Designing a Nanobody Against the ClpS Core Domain

The target is the core domain of a ClpS adaptor protein from Bacteroidota. ClpS proteins deliver certain substrates to a bacterial protease for destruction.

Target sequence: MTFSHADTDELILTEVIEELDSDNTGNVARLIVFNDEHNTFNWVIDCFMQVLNHSEAQAEQLALLIHLKGKATVKTAPKSVLKPFKDSLTDKGLSVIIEEDSGK

The site poses a mixed chemical problem. Its helices show greasy side chains (Phe41, Ile45, Ala57, Ala63, Leu64, Leu68) right beside acidic ones (Glu56, Glu60), with Asn42, Gln61 and His67 among them. A neighboring loop, Glu37 to Thr40, is mostly polar. A binder must cover the grease without leaving the charges unanswered.

The binder is a nanobody, a single antibody domain that makes most of its contacts through three variable loops, CDR1 to CDR3. Residues are numbered sequentially along each chain.

Starting binder sequence: QVQLQESGGGLVQPGGSLRLSCIASGRTSSLLAMGWFRQVPGKERTFVSGITWKHGTTYYVNSVKGRFTISRDRAKNTVYLQMNSLKPEDTAVYYCAALLYDSPEPYWGQGTQVTVSS

A model of the two together, with the target as the first chain:
Amino acid sequence: MTFSHADTDELILTEVIEELDSDNTGNVARLIVFNDEHNTFNWVIDCFMQVLNHSEAQAEQLALLIHLKGKATVKTAPKSVLKPFKDSLTDKGLSVIIEEDSGK
Amino acid sequence: QVQLQESGGGLVQPGGSLRLSCIASGRTSSLLAMGWFRQVPGKERTFVSGITWKHGTTYYVNSVKGRFTISRDRAKNTVYLQMNSLKPEDTAVYYCAALLYDSPEPYWGQGTQVTVSS
């Protein structure tokens, strides 16, 4: 397979069953990027497109939102899925955290 | 650098309309977005409306949705804010802002006064 999948190609079903039983079905978390005063919009937009596979329009909207509101959620997924994205964006100089939805 | 020149402010009765304009000059090839903020004396400058330059996506603060319309003319490097159904609480100095792709901070105009009173 596989699957890779994000949509829906079929392959899928033994792989899907394991994903449903695995950490990918864990608690939902949010990847949050904070505004900073030194990264340009070009750089932030490029990071979102390269690391998160956002379209240019999505990346622009998020970069503007981060600037205007101080932070934004750029992806929602289980923590294990977000960790490599967080590490990559951090290595590129962005201020990024994973926030678990802790209902606490 | 980018220079911004606002126009169109003034005194108007409640329920009236004004149209603000802001012309950008200088390094306009890097424009990411333009928009408007407003400030009442003694308070921080607050977001009113914005528009992305390339894609034309518009943003509004909730208190002006349905009353204000932002638009742009890319050939003239100009952003407009049509303000309808004005209320006394819209009274403020309105500042044009421009964001560039290659700068982390906005550029600001000098501001134009909008006064809504009987």

The structures and the rankings below both come from computation. They are a model's reasonable estimates, and nothing here was measured in a laboratory.

In the starting model, binder Leu32 (CDR1) lay on target Phe41 and Glu60. In CDR2, Lys54 formed a salt bridge with Glu56. In CDR3, Leu99 covered Phe41 and His67, Tyr101 sat among Asn42, Ile45 and Glu60, and Glu105 lay uncomfortably near Glu37, which has the same charge. This was the first working design.

1. The first trial combined T52W/H55K in CDR2 with P106N in CDR3. The triple mutant was inferior by the score, so the working design stood. Thr52 and Pro106 had made only marginal contacts, but His55 had rested on target Ala57 and hydrogen-bonded to Glu60. The model could not place the new side chains reliably, and the trial cannot say which mutation did the harm.

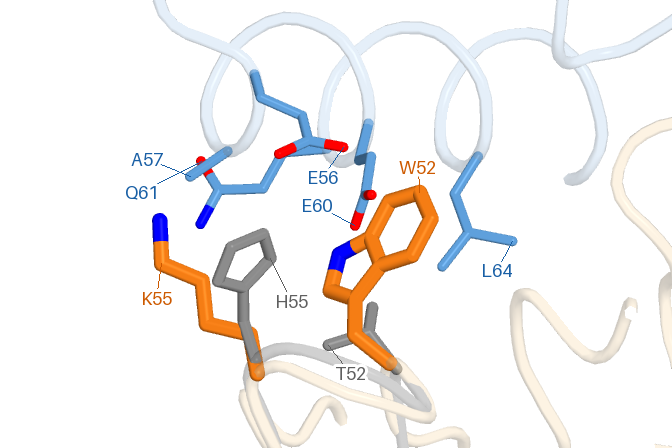
Close-up of T52W and H55K laid onto the earlier pose, with the old side chains gray, the new ones orange and target residues including Glu56, Ala57, Glu60 and Leu64 blue. Here and below, any dashes link polar atoms that lie close in one sampled model; the description keeps to bonds found in a majority of the models.

2. The next trial made H55K alone. It was disfavored by the calculation, and His55 was kept. Lysine's positive charge might be expected to suit a spot near Glu56 and Glu60, yet no trustworthy placement emerged. One inference is that charge did not make up for losing a flat aromatic ring over Ala57.

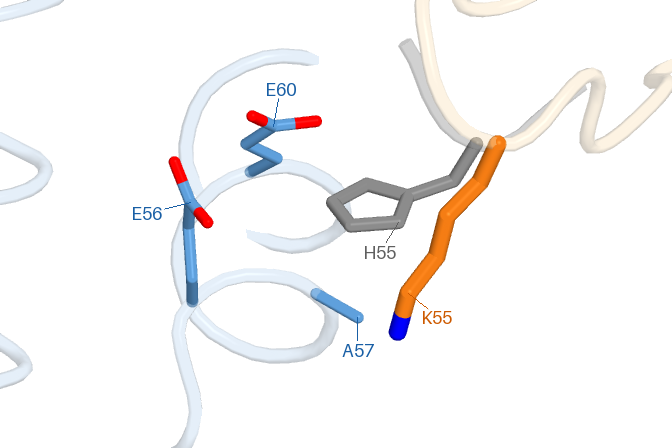
Close-up of H55K laid onto the earlier pose, near target Glu56, Ala57 and Glu60.

3. One position earlier in CDR2, the mutation was K54H. By the score it was inferior, and Lys54 stayed. Lys54 had paired its positive charge with the negative charge of target Glu56. Histidine is mostly neutral at ordinary pH, so the likely loss is that charge pairing, although the variant's own contacts could not be modelled with confidence.

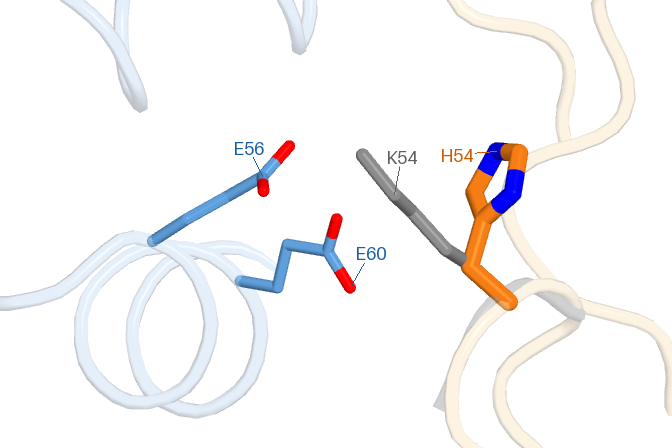
Close-up of K54H laid onto the earlier pose, near target Glu56 and Glu60.

4. Attention moved to CDR3 with Y101N. The calculation disfavored it, leaving the working design unchanged. Tyr101 had packed against target Asn42, Ile45 and Glu60, hydrogen-bonded to Glu60, and shared backbone hydrogen bonds with Phe41 and Asn42. Asparagine is smaller and has no ring, so it probably could not fill the same space; its pose was uncertain.

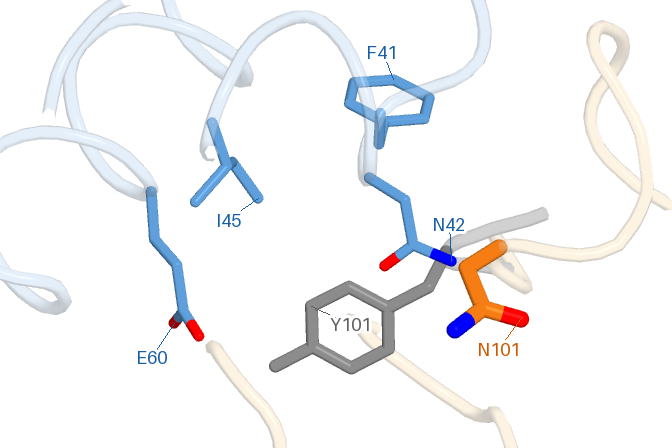
Close-up of Y101N laid onto the earlier pose, near target Phe41, Asn42, Ile45 and Glu60.

5. Farther along CDR3 came P104T. This one was superior by the score and became the new working design. Pro104 had touched target Glu37 and His38; Thr104 touched both and reached Thr40 as well. The broader contact with the loop may account for the gain. Elsewhere, binder Ala33 now rested on Leu64.

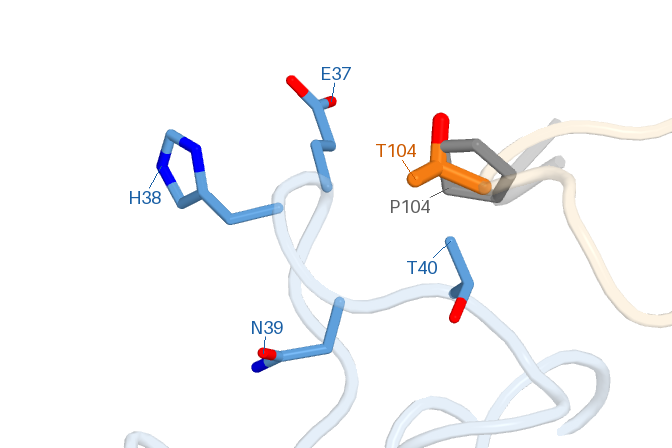
Close-up of P104T beside target Glu37, His38, Asn39 and Thr40.

6. That alanine in CDR1 was tested next, with A33V. The result was inferior by the score, and Ala33 remained. Valine is also greasy, so polarity is not the obvious objection to placing it against target Leu64. Its extra bulk may have been too much for a close fit, but the model offered no dependable pose to confirm this.

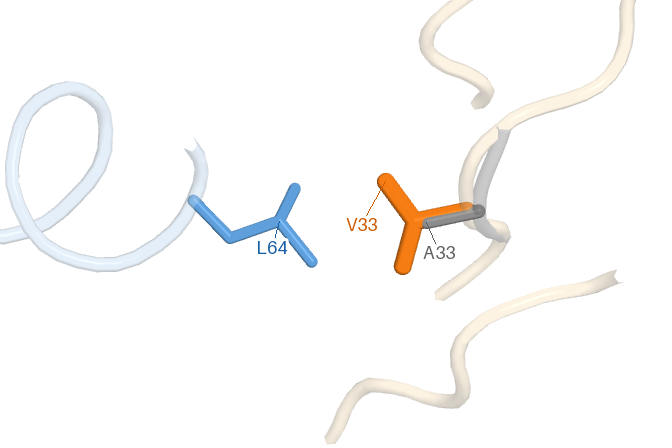
Close-up of A33V laid onto the earlier pose, near target Leu64.

7. Position 101 came up again, this time as Y101E. The calculation disfavored the change, so Tyr101 was retained. The binder shifted, and Glu101 kept the backbone hydrogen bonds to target Phe41 and Asn42 but packed only on Asn42. Contact with Ile45 and Glu60 was gone, and a negative side chain would be expected to avoid Glu60. A new hydrogen bond from Thr104 to the backbone of Glu37 did not offset this.

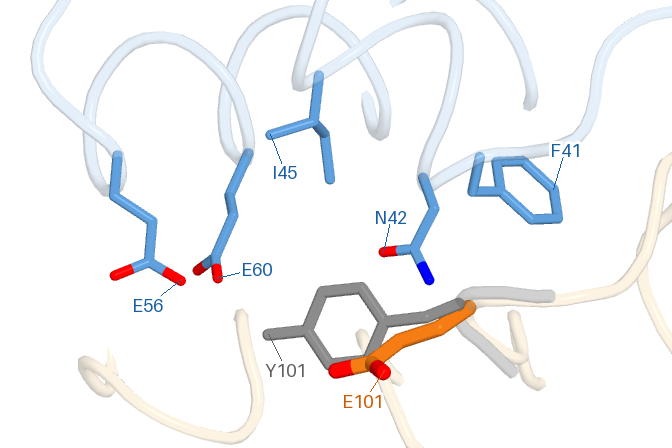
Close-up of Y101E, with target Phe41, Asn42, Ile45, Glu56 and Glu60.

8. Three mutations were then joined, L32I/T104P/P106A. By the score the combination was far inferior, and none of it was carried forward. In the working design, Leu32 packed on target Phe41, Ile45 and Glu60, Thr104 held the Glu37 to Thr40 loop, and Pro106 lay on His67. All three new side chains lacked a reliable placement. T104P undid an earlier favored change, but the share of the loss due to each mutation is unknown.

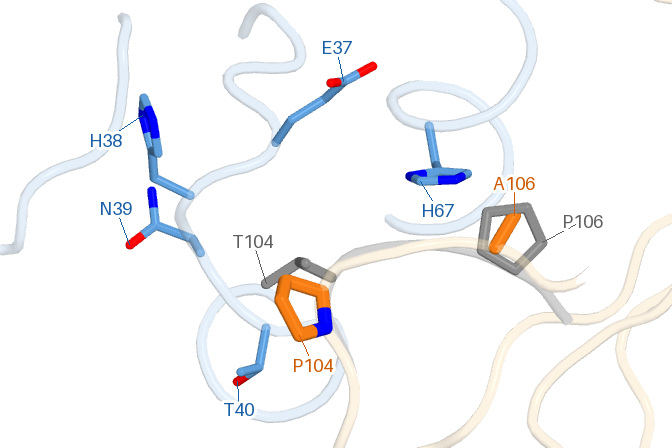
Close-up of T104P and P106A, with target Glu37, His38, Asn39, Thr40 and His67.

9. Another triple followed, Y59S/L99I/S103V. It came out level by the score, so the working design was kept. Ser59 gained a hydrogen bond to target Gln61, where Tyr59 had made slight contact with Gln61 and Leu64. Ile99 kept Phe41 but exchanged His67 for Leu64, and Val103 added packing on Phe41 to its backbone hydrogen bond there. Gains and losses may have balanced, though the separate effects are hidden.

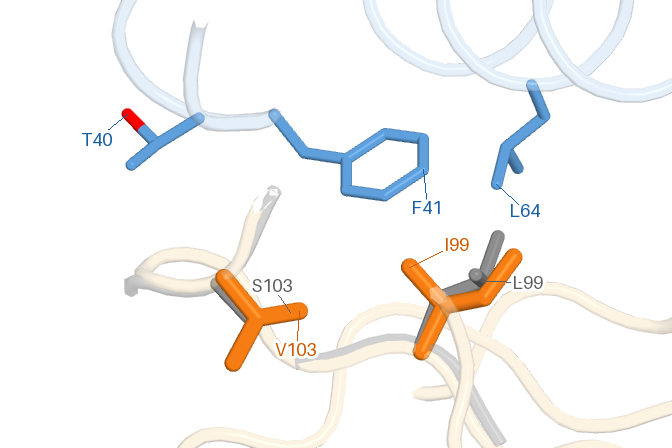
Close-up of L99I and S103V, with the old binder laid onto the new pose near target Thr40, Phe41 and Leu64.

10. In the middle of CDR3, the mutation was L100Q. The calculation neither favored nor disfavored it, and Leu100 stayed. Both side chains only grazed target Phe41, although the binder's pose moved somewhat. With so little contact at stake, it is plausible that exchanging a greasy side chain for a polar one of similar size mattered little.

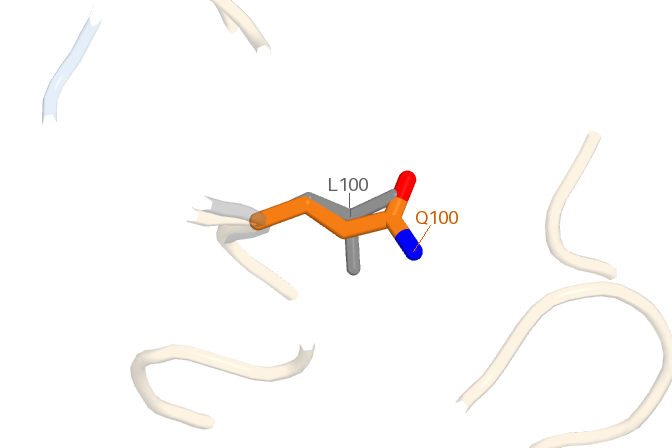
Close-up of L100Q, with the old binder laid onto the new pose.

11. The same residue was next shortened, as L100S. This time the variant was far inferior by the score, and Leu100 was kept again. The slight contact with target Phe41 does not explain so large a drop. Since glutamine was tolerated, lost size is a better guess than added polarity, but the serine variant had no pose firm enough to test the idea.

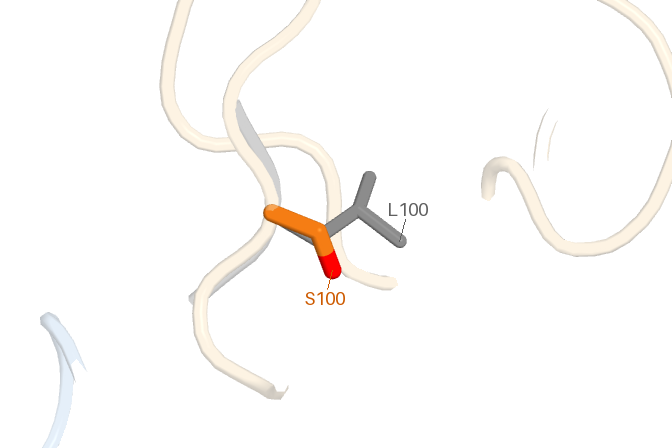
Close-up of L100S laid onto the earlier pose.

12. A further combination was L32I/T104P/E105Y. It was strongly disfavored by the calculation, and the working design did not change. E105Y removed a negative charge lying close to target Glu37, which could have eased repulsion. Any such benefit was not enough to rescue the set. Again no side chain was placed convincingly, and the mutations cannot be judged apart.

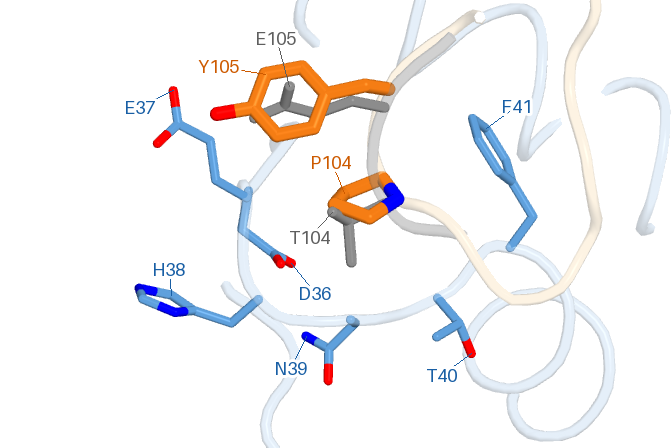
Close-up of T104P and E105Y laid onto the earlier pose, near target residues including Glu37, His38, Thr40 and Phe41.

13. Tyr101 was varied once more, to the shorter acid, in Y101D. The variant was inferior by the score, and tyrosine held its place. Asp101 kept packing and a backbone hydrogen bond with target Asn42, but lost the backbone bond to Phe41 and all contact with Ile45 and Glu60. A small, negatively charged side chain seems a poor substitute for a large ring here.

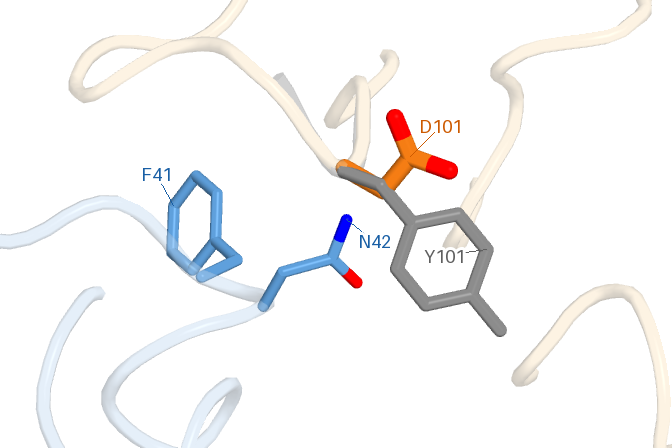
Close-up of Y101D, with the old binder laid onto the new pose near target Phe41 and Asn42.

14. In CDR1, the mutation was L32F. It was far superior by the score and became the working design. Phe32 kept Leu32's contacts with target Phe41, Ile45 and Glu60 and added Leu64, so a larger aromatic surface probably covered more of the greasy patch. Other contacts appeared too: His55 hydrogen-bonded to Glu56, Tyr59 to the backbone of Gln61, and Tyr60 to Ile12, backbone to backbone.

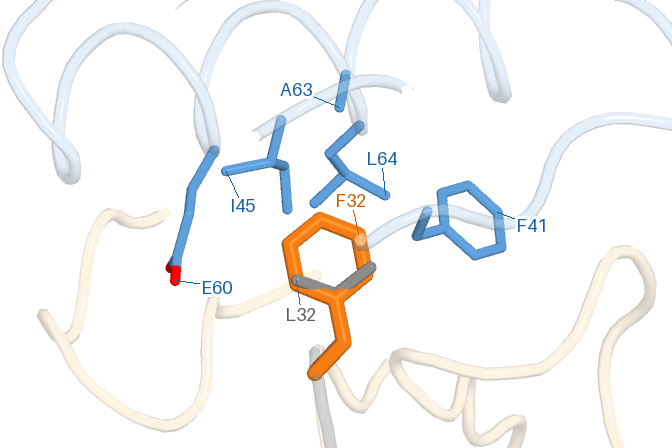
Close-up of L32F, with the old binder laid onto the new pose near target Phe41, Ile45, Glu60, Ala63 and Leu64.

15. The next trial joined H55F/T104I/P106E. The set was favored by the calculation and became the working design. Phe55 gave up a hydrogen bond to target Glu56 but packed on Glu56, Ala57 and Glu60. Ile104 kept only Thr40 from its loop contacts, while Glu106 gained packing and a hydrogen bond with His67. Ser103 lost its backbone bond to Phe41, and Glu105 no longer crowded Glu37. The gain belongs to the set, since no mutation was tested alone.

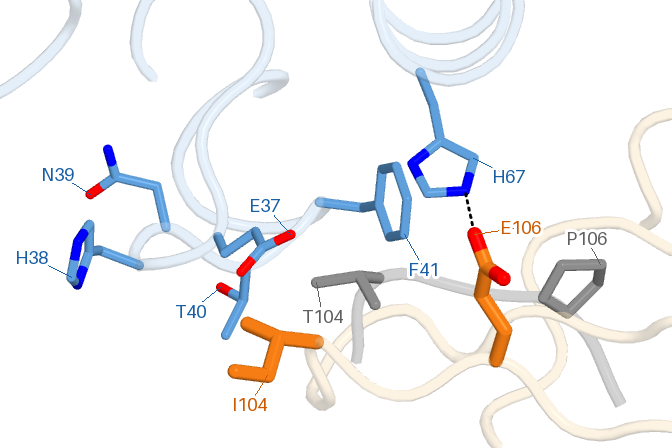
Close-up of T104I and P106E, with target residues including Glu37, His38, Thr40 and His67.

16. Back in CDR2, the mutation was G56N. It was level by the score, and Gly56 was kept. Neither residue held a lasting contact with the target, which fits the flat result. Small changes appeared nearby: the backbone of Thr58 hydrogen-bonded to target Thr14, and Ile104 touched His38.

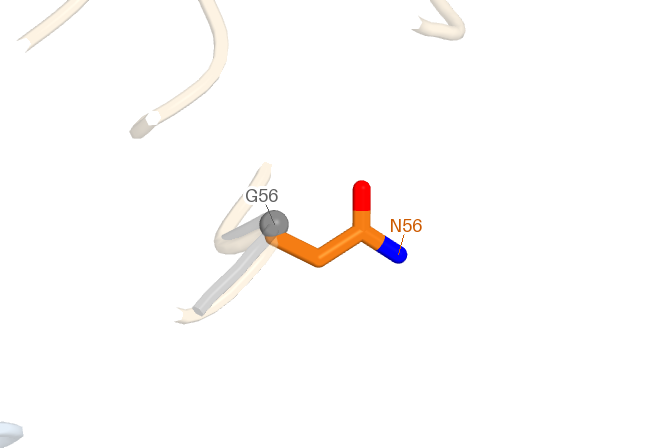
Close-up of G56N, with the old binder laid onto the new pose.

17. Position 99 was tested alone, as L99V. The score barely distinguished it from the working design, which stayed as it was. Val99 still packed on target Phe41 but lost His67. The shorter greasy side chain apparently preserved enough of the contact that mattered.

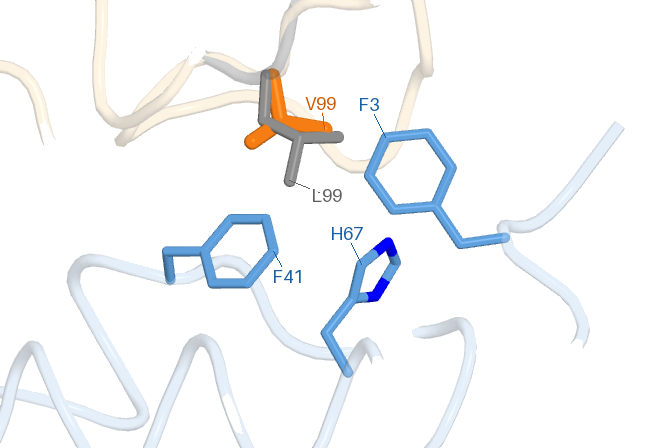
Close-up of L99V, with the old binder laid onto the new pose near target Phe3, Phe41 and His67.

18. Another triple was T58Y/Y101L/D102S. It was inferior by the score and was not adopted. Leu101 kept its backbone hydrogen bonds to target Phe41 and Asn42 but lost packing on Ile45 and Glu60 and the hydrogen bond to Glu60. Residues 58 and 102 had little contact before or after. The lost tyrosine is a plausible cause, but the pose shifted and the mutations were not separated.

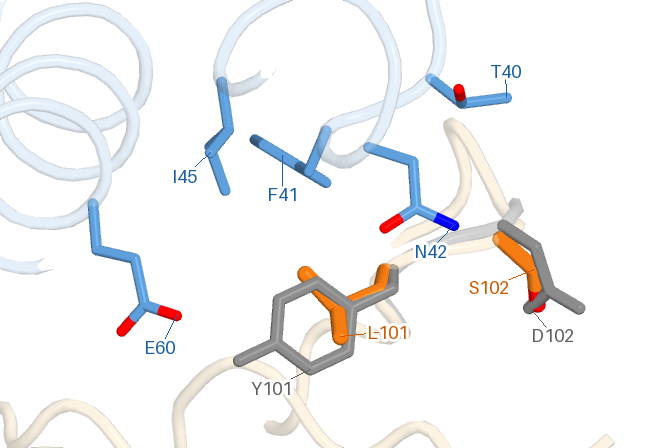
Close-up of Y101L and D102S, with target Thr40, Phe41, Asn42, Ile45 and Glu60.

The best design overall was the one from trial 15, carrying L32F, H55F, P104I and P106E relative to the start. It was far superior to the starting design by the score.

Final binder sequence: QVQLQESGGGLVQPGGSLRLSCIASGRTSSLFAMGWFRQVPGKERTFVSGITWKFGTTYYVNSVKGRFTISRDRAKNTVYLQMNSLKPEDTAVYYCAALLYDSIEEYWGQGTQVTVSS

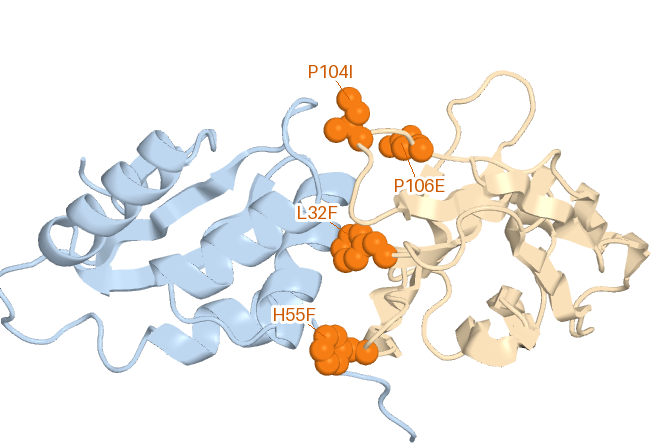
The whole final complex, with the target pale blue, the binder pale orange and the side chains that differ from the start shown as orange spheres.

What does this target want from a binder? The predictions favor a large aromatic side chain at position 32, spread over target Phe41, Ile45, Glu60 and Leu64; that is the clearest lesson, because L32F was tested alone. They also favor tyrosine at 101, which combines packing with a hydrogen bond to Glu60. Asparagine, glutamate and aspartate each scored worse there, and leucine did so within a set.

Near the acidic helix, position 54 wants a positive charge to pair with Glu56. That rule does not extend to its neighbor: lysine at 55 was disfavored, while phenylalanine there belonged to a favored set. Position 33 favors small alanine over valine. Position 99 needs a greasy side chain but is not strict about its shape, and position 100 accepted glutamine but not serine.

At the loop, threonine at 104 was favored over proline, and isoleucine appeared in a favored set. Glutamate at 106, facing His67, came from that same set, so its own value remains open. Phe47, near Leu68, and Thr57, near Gln61, complete the predicted interface but were never varied. The things to avoid are negative charge at 101, loss of the positive charge at 54, extra bulk at 33 and a very short side chain at 100.